Side-chain swaps in a minibinder against a DUF4376 protein

A phenylalanine, flanked by small, polar and charged neighbours, marks a helical site on the target, a DUF4376 domain-containing protein from Enterobacteriaceae.

Target sequence: MTKTYLHAGISHSDTSEEYMTELGIDTDTRAAIMSQIDFEIAQDAVSAKKLRDAAVAAIKVTVSGKVFDGDEVAQGRMARAVAAAESATITTYQWKLADNSIAAVSLDELKQALALAFQAQSELWV

Starting binder, 64 residues: MSIEEKAEEFFEKYGDELKKNPEKMEVFMNAVIKFIREEGMTDEEEIAKFYRASLKEYLEFIKQ

Predicted starting complex, target first:
Amino acid sequence: MTKTYLHAGISHSDTSEEYMTELGIDTDTRAAIMSQIDFEIAQDAVSAKKLRDAAVAAIKVTVSGKVFDGDEVAQGRMARAVAAAESATITTYQWKLADNSIAAVSLDELKQALALAFQAQSELWV
Amino acid sequence: MSIEEKAEEFFEKYGDELKKNPEKMEVFMNAVIKFIREEGMTDEEEIAKFYRASLKEYLEFIKQ
């Protein structure tokens, strides 16, 4: 996001040394302007991260009419279950869905839910 | 072993394969599942932290 500064009541966005020198902005004043812009960029990043974290925490995915939690903890839980199943003959799971109900779900349903949750999180990563 | 060390070990083991298929998210997902199994990870909190660290690094990698 483009940041701006005021000089003589006029808004500018060009922070190159040549441009600011031509405006009559001395080195100390330019340093102060750049420090404030750096702070504003850092605050934007903090705000964006908070929004992304909240969106990730709210991920839910639907497979075969069942709504799964898809947040990072749920994704890890699904990955663990799939990993364990590949070492054993487990094909059906008792799984807590997003509404806290317990349902019998298949290994394929868990794999699909994990893939959808992973995709949803990747689309939030900017 | 710390979660950060596990994530580093994951990329040491699977990083080359991920680089060959940078936009194939299924390759990452399959590698994570294999690593969880190979390392015998069973604690949900540890797995979630590992998954988050590895996913974050992978997403940064594919944004290049």

Every verdict on binding here comes from scoring the interface of a predicted structure, so neither structures nor outcomes are measured. Each round alters the parent sequence, meaning the best design so far, and is compared with it. Swapped residues belong to the binder, and the residues they touch belong to the target.

1. What do L55→V and K63→E do together in helix 3? The starting binder has no reliable placement, so neither old residue has assignable contacts. Prediction: The pair scores above the start and becomes the parent sequence. V55 rests against F118, while E63 only grazes W125. The gain cannot be assigned to either swap alone.

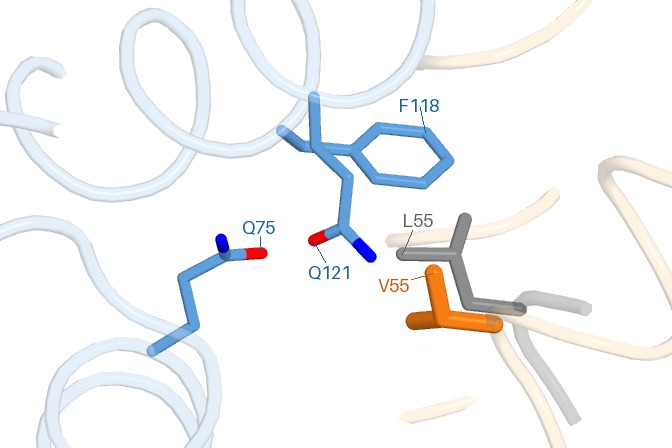
L55→V, with the old side chain in gray, the new one in orange and target Q75, F118 and Q121 in blue. Each close-up shows one of several predicted models, with close polar atoms joined by dashes; the discussion ignores those that don't recur across predictions.

2. What follows from Y51→L in helix 3, where tyrosine hydrogen-bonds to Q75 and lies against Q75 and G76? Prediction: Leucine scores above tyrosine and is kept. It touches Q75 and F118, while binder M29 gains contact with A115 and binder E44 forms a salt bridge with R80. A smaller, nonpolar side chain may let the helices settle more snugly, outweighing the lost hydrogen bond.

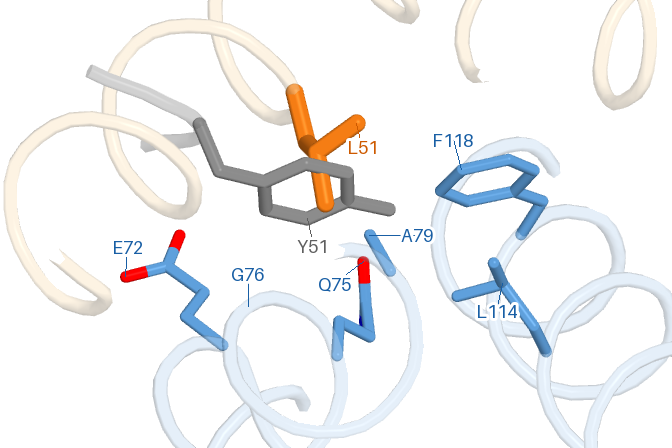
Y51→L beside target Q75, G76 and F118.

3. How does L51→E fare, putting a charge where leucine meets Q75 and F118? Prediction: It scores far below the parent sequence, with no dependable binding mode. A carboxylate probably costs too much to strip of water beside an aromatic ring, and L51 stays.

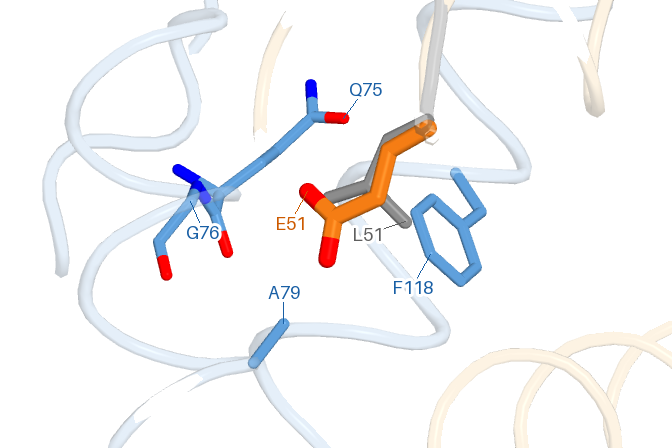
L51→E overlaid on the parent's pose, near target Q75 and F118.

4. What about I33→W with R37→N in helix 2? The isoleucine contacts A79, V82 and A83, and the arginine forms a salt bridge with E86. Prediction: Together they score far below the parent sequence and leave the binder's position uncertain. Crowding by tryptophan, loss of the charge pair, or both could be responsible.

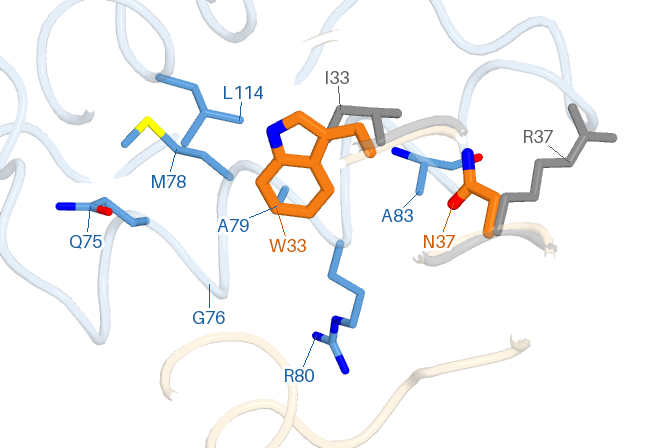
I33→W and R37→N overlaid on the parent's pose, near target A79, R80 and A83.

5. How does the site respond to M29→W in helix 2, where methionine lies among K111, L114, A115 and F118? Prediction: Tryptophan scores far below methionine, and no convincing complex emerges. Its rigid double ring is probably too bulky for a space that accepts a flexible chain.

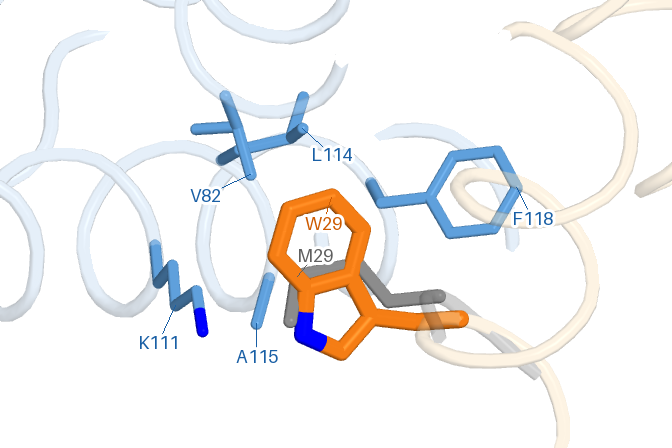
M29→W among target K111, L114, A115 and F118.

6. What comes of E44→W in helix 3, where glutamate leans on R77 and R80 and pairs with the charge of R80? Prediction: The variant scores far below the parent sequence and cannot be placed reliably. The likely cause is trading an acid suited to two arginines for a large neutral ring.

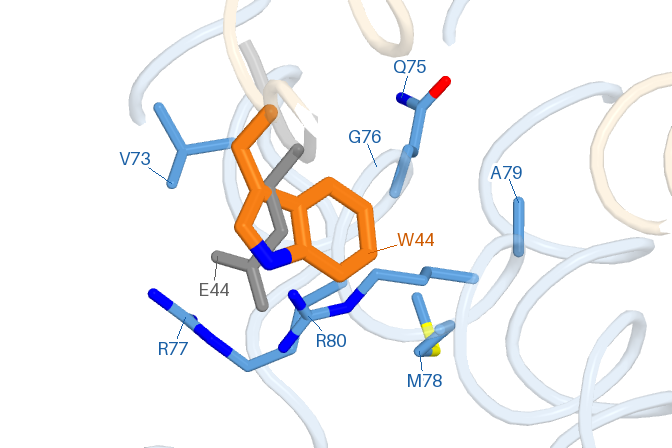
E44→W overlaid on the parent's pose, near target R77 and R80.

7. What does I33→R do where isoleucine sits against A79, V82 and A83? Prediction: Arginine scores far below isoleucine, without a trustworthy pose. These small nonpolar target side chains offer a charge no partner, which plausibly explains the drop.

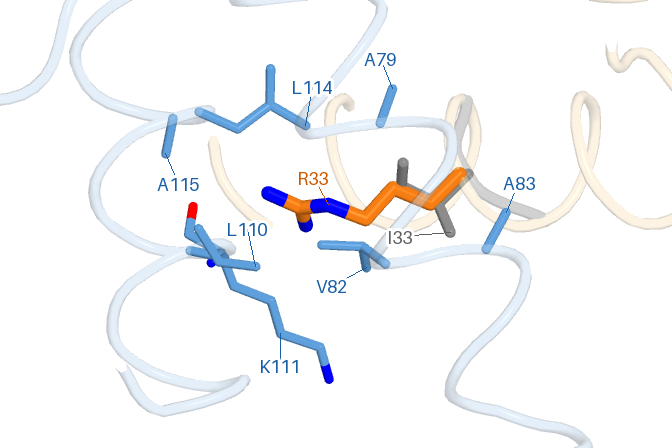
I33→R overlaid on the parent's pose, near target A79, V82 and A83.

8. How about E44→N, which puts a neutral amide in place of the acid touching R77 and R80? Prediction: This scores far below the parent sequence, and the docking becomes uncertain. Polarity alone seems insufficient, since asparagine lacks both the charge and the reach of glutamate.

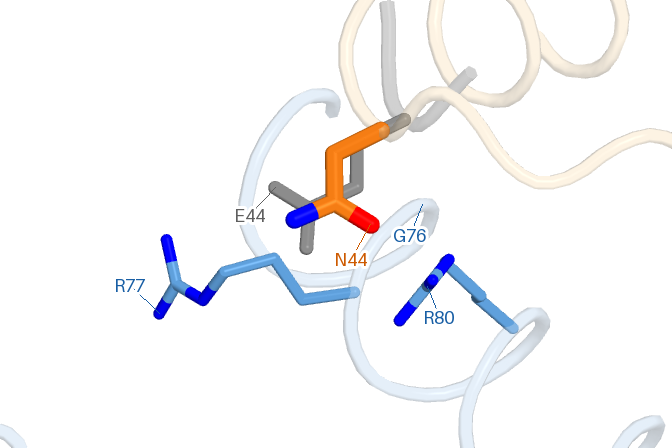
E44→N beside target G76, R77 and R80.

9. And E44→D, which shortens the acid facing R77 and R80 by one carbon? Prediction: Aspartate scores below glutamate, so E44 remains. D44 keeps the R77 contact and the R80 salt bridge but no longer nestles against R80. The drop is smaller than with the neutral swaps, suggesting that charge matters most and length adds to the fit.

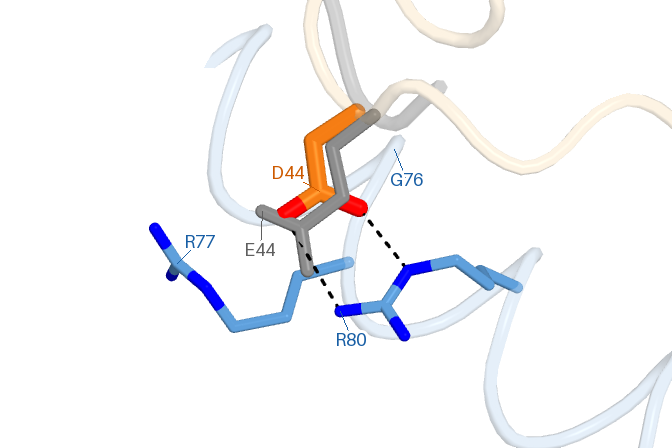
E44→D beside target G76, R77 and R80.

10. What happens with V55→T, at a valine that touches F118? Prediction: The two score about level, and the parent sequence keeps valine. Threonine contacts W125 instead of F118. Exchanging one aromatic neighbour for another, with little change in side-chain size, may roughly balance out.

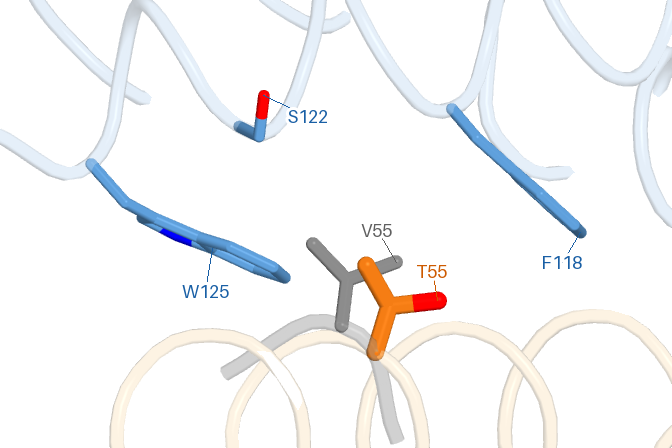
V55→T with target F118, S122 and W125.

11. What is the effect of R52→Y in helix 3? Arginine lies against E72 and W125, forms salt bridges with target D53 and E72, and sits near the like charge of target K49. Prediction: The swap scores below the parent sequence. Tyrosine still touches E72 and W125 but makes neither salt bridge, a loss that apparently outweighs any relief from repulsion.

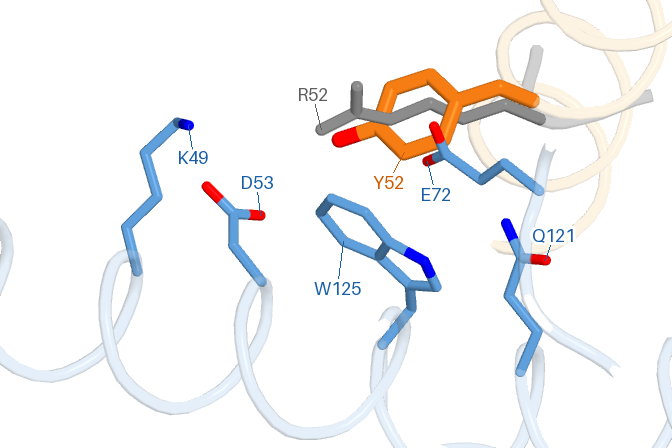
R52→Y with target K49, D53, E72 and W125.

12. How do M29→Q and A48→H fare together? Methionine contacts K111, L114, A115 and F118, while the alanine in helix 3 just brushes E72, V73 and G76. Prediction: The combination scores far below the parent sequence and has no well-defined placement. Glutamine may be too polar for its patch, or histidine too large for its gap, but the effects cannot be separated.

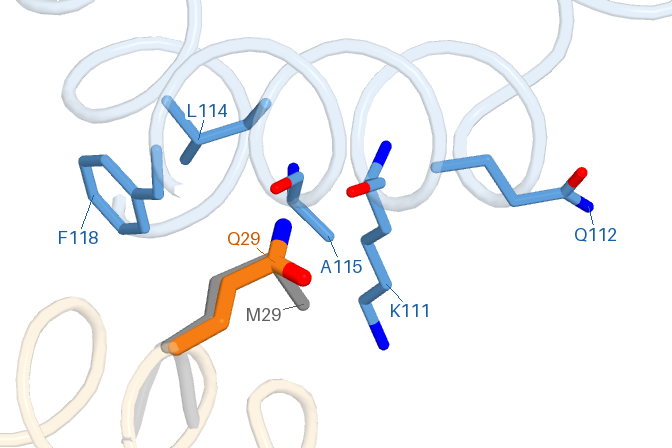
M29→Q overlaid on the parent's pose, near target L114, A115 and F118.

13. What does M29→V bring to the spot where methionine meets K111, L114, A115 and F118? Prediction: Valine scores above methionine and enters the parent sequence. It touches only L114 and A115, but binder M25 now reaches A115 and Q119, and binder R37 reaches A83. A compact nonpolar residue may allow the rest of helix 2 to sit closer.

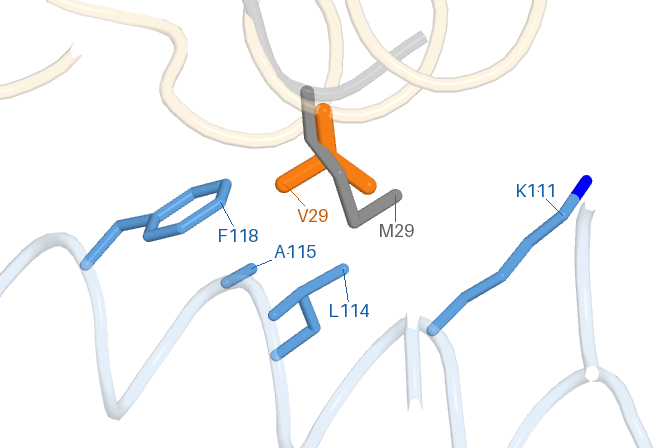
M29→V among target K111, L114, A115 and F118.

14. What results from E44→G with R52→P? The glutamate touches R77 and pairs with R80, while the arginine pairs with target D53 and E72. Prediction: The double swap scores far below the parent sequence, leaving no credible docking. It removes both sets of salt bridges, and glycine and proline can each destabilize a helix, so several causes are possible.

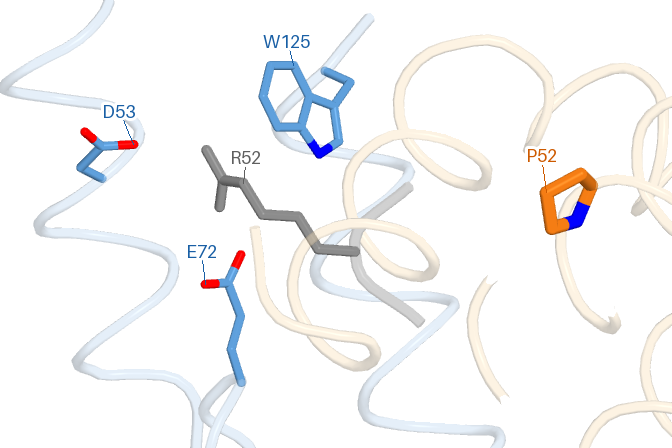
R52→P overlaid on the parent's pose, near target D53, E72 and W125.

15. How does V55→L fare, putting the starting residue back where valine now touches F118 and Q121? Prediction: Leucine scores above valine and is carried forward. It holds both contacts and adds W125, which binder R52 also meets again, although the binder's M25 loses Q119 and its R37 loses A83. The longer side chain probably helps by spanning both target rings. In this background, at least, the valine from round 1 is no advantage.

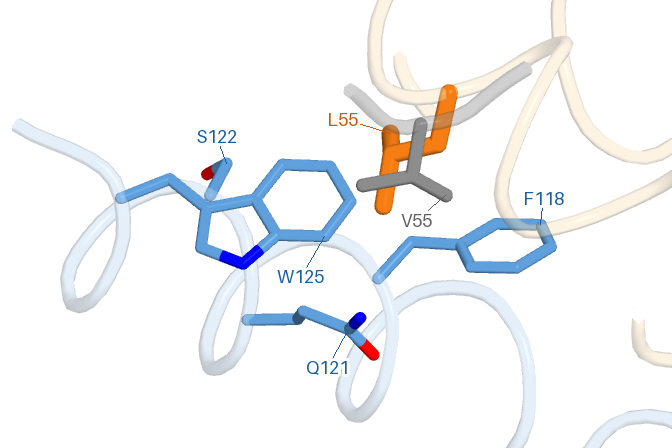
V55→L with target F118, Q121 and W125.

16. What about V29→R alongside E44→L? Valine currently rests on L114, A115 and F118, and glutamate engages R77 and R80. Prediction: This variant scores far below the parent sequence, with its pose unresolved. A charge enters a nonpolar patch while an acid leaves the arginines, and either change might account for the result.

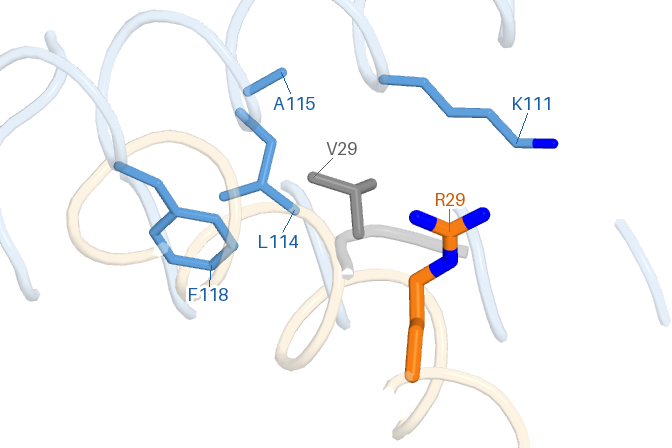
V29→R overlaid on the parent's pose, near target L114, A115 and F118.

17. What does R52→M do, where arginine touches W125 and forms a salt bridge with E72? Prediction: Methionine scores below arginine and is set aside. It contacts E72, Q75 and Q121, while binder N30 gains a hydrogen bond to K111 and binder R37 meets A83. As with tyrosine, neutral packing seems unable to replace the charge pairing.

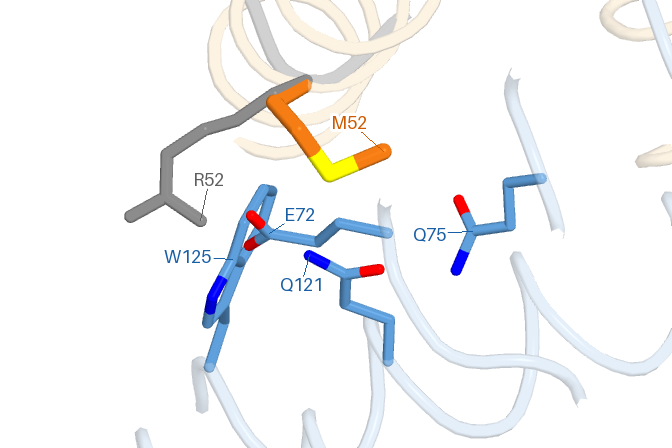
R52→M with target E72, Q75, Q121 and W125.

18. How does I47→T play out in helix 3, where isoleucine lies over G76 and R80? Prediction: It scores on a par with the parent sequence, which retains I47. Threonine keeps both contacts, perhaps because it is similarly branched. Changes elsewhere may cancel: among them, binder V32 gains F118, while binder T42 loses its backbone hydrogen bond to R80.

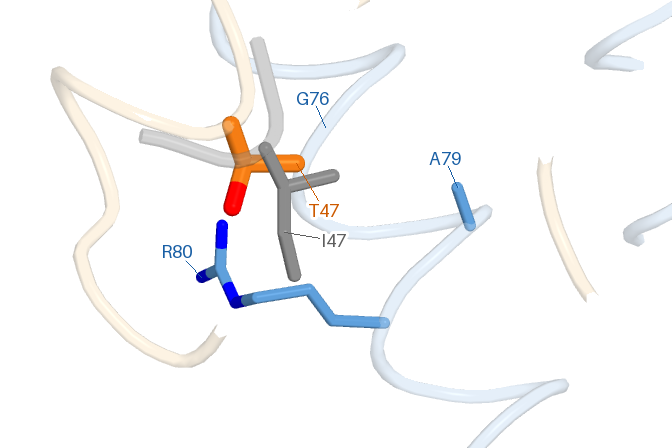
I47→T beside target G76, A79 and R80.

19. What comes of F28→I in helix 2, where the binder's phenylalanine meets target F118? Prediction: Isoleucine scores far below phenylalanine, so F28 stays. I28 still touches F118, but binder V29 no longer does, and a few contacts appear elsewhere. Ring-to-ring packing may matter, though the contacts alone do not explain so large a drop.

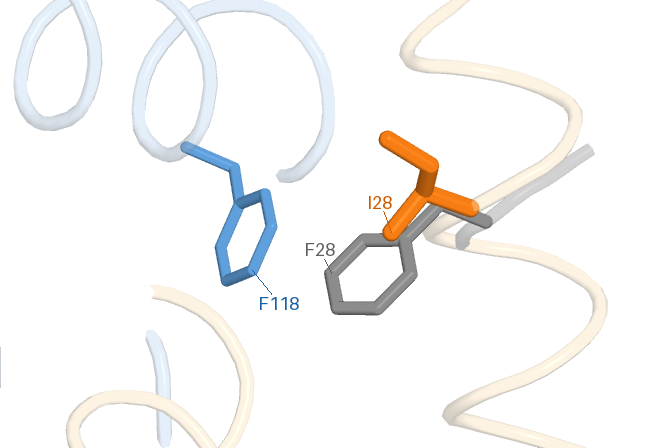
F28→I next to target F118.

The best design overall comes from round 15. It differs from the start by M29→V, Y51→L and K63→E, scores far above it, and has a confidently predicted interface.

Final sequence: MSIEEKAEEFFEKYGDELKKNPEKMEVFVNAVIKFIREEGMTDEEEIAKFLRASLKEYLEFIEQ

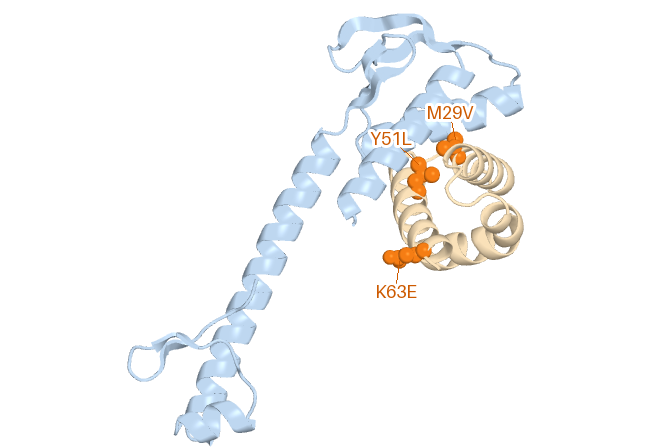
The whole final complex, with the target pale blue, the binder pale orange and the side chains that differ from the start as orange spheres.

What does this target want from a binder? The predictions favor a nonpolar cluster around target F118, supplied by binder helices 2 and 3: phenylalanine at 28, a compact valine at 29, and leucines at 51 and 55, the latter also reaching target W125. Binder I33 covers the neighbouring patch at target V82 and A83.

Around that cluster, they favor matched charges, with glutamate at binder 44 for target R80 and arginine at binder 52 for target E72. Binder R37 also pairs with target E86, but its contribution, like that of binder E63, is never isolated. Threonine is tolerated in place of I47 or V55, without a predicted gain.

The predictions argue against an acid at binder 51, arginine at 33, tryptophan at 29 and isoleucine at 28, and against shortening the acid at 44 or removing the charge at either 44 or 52.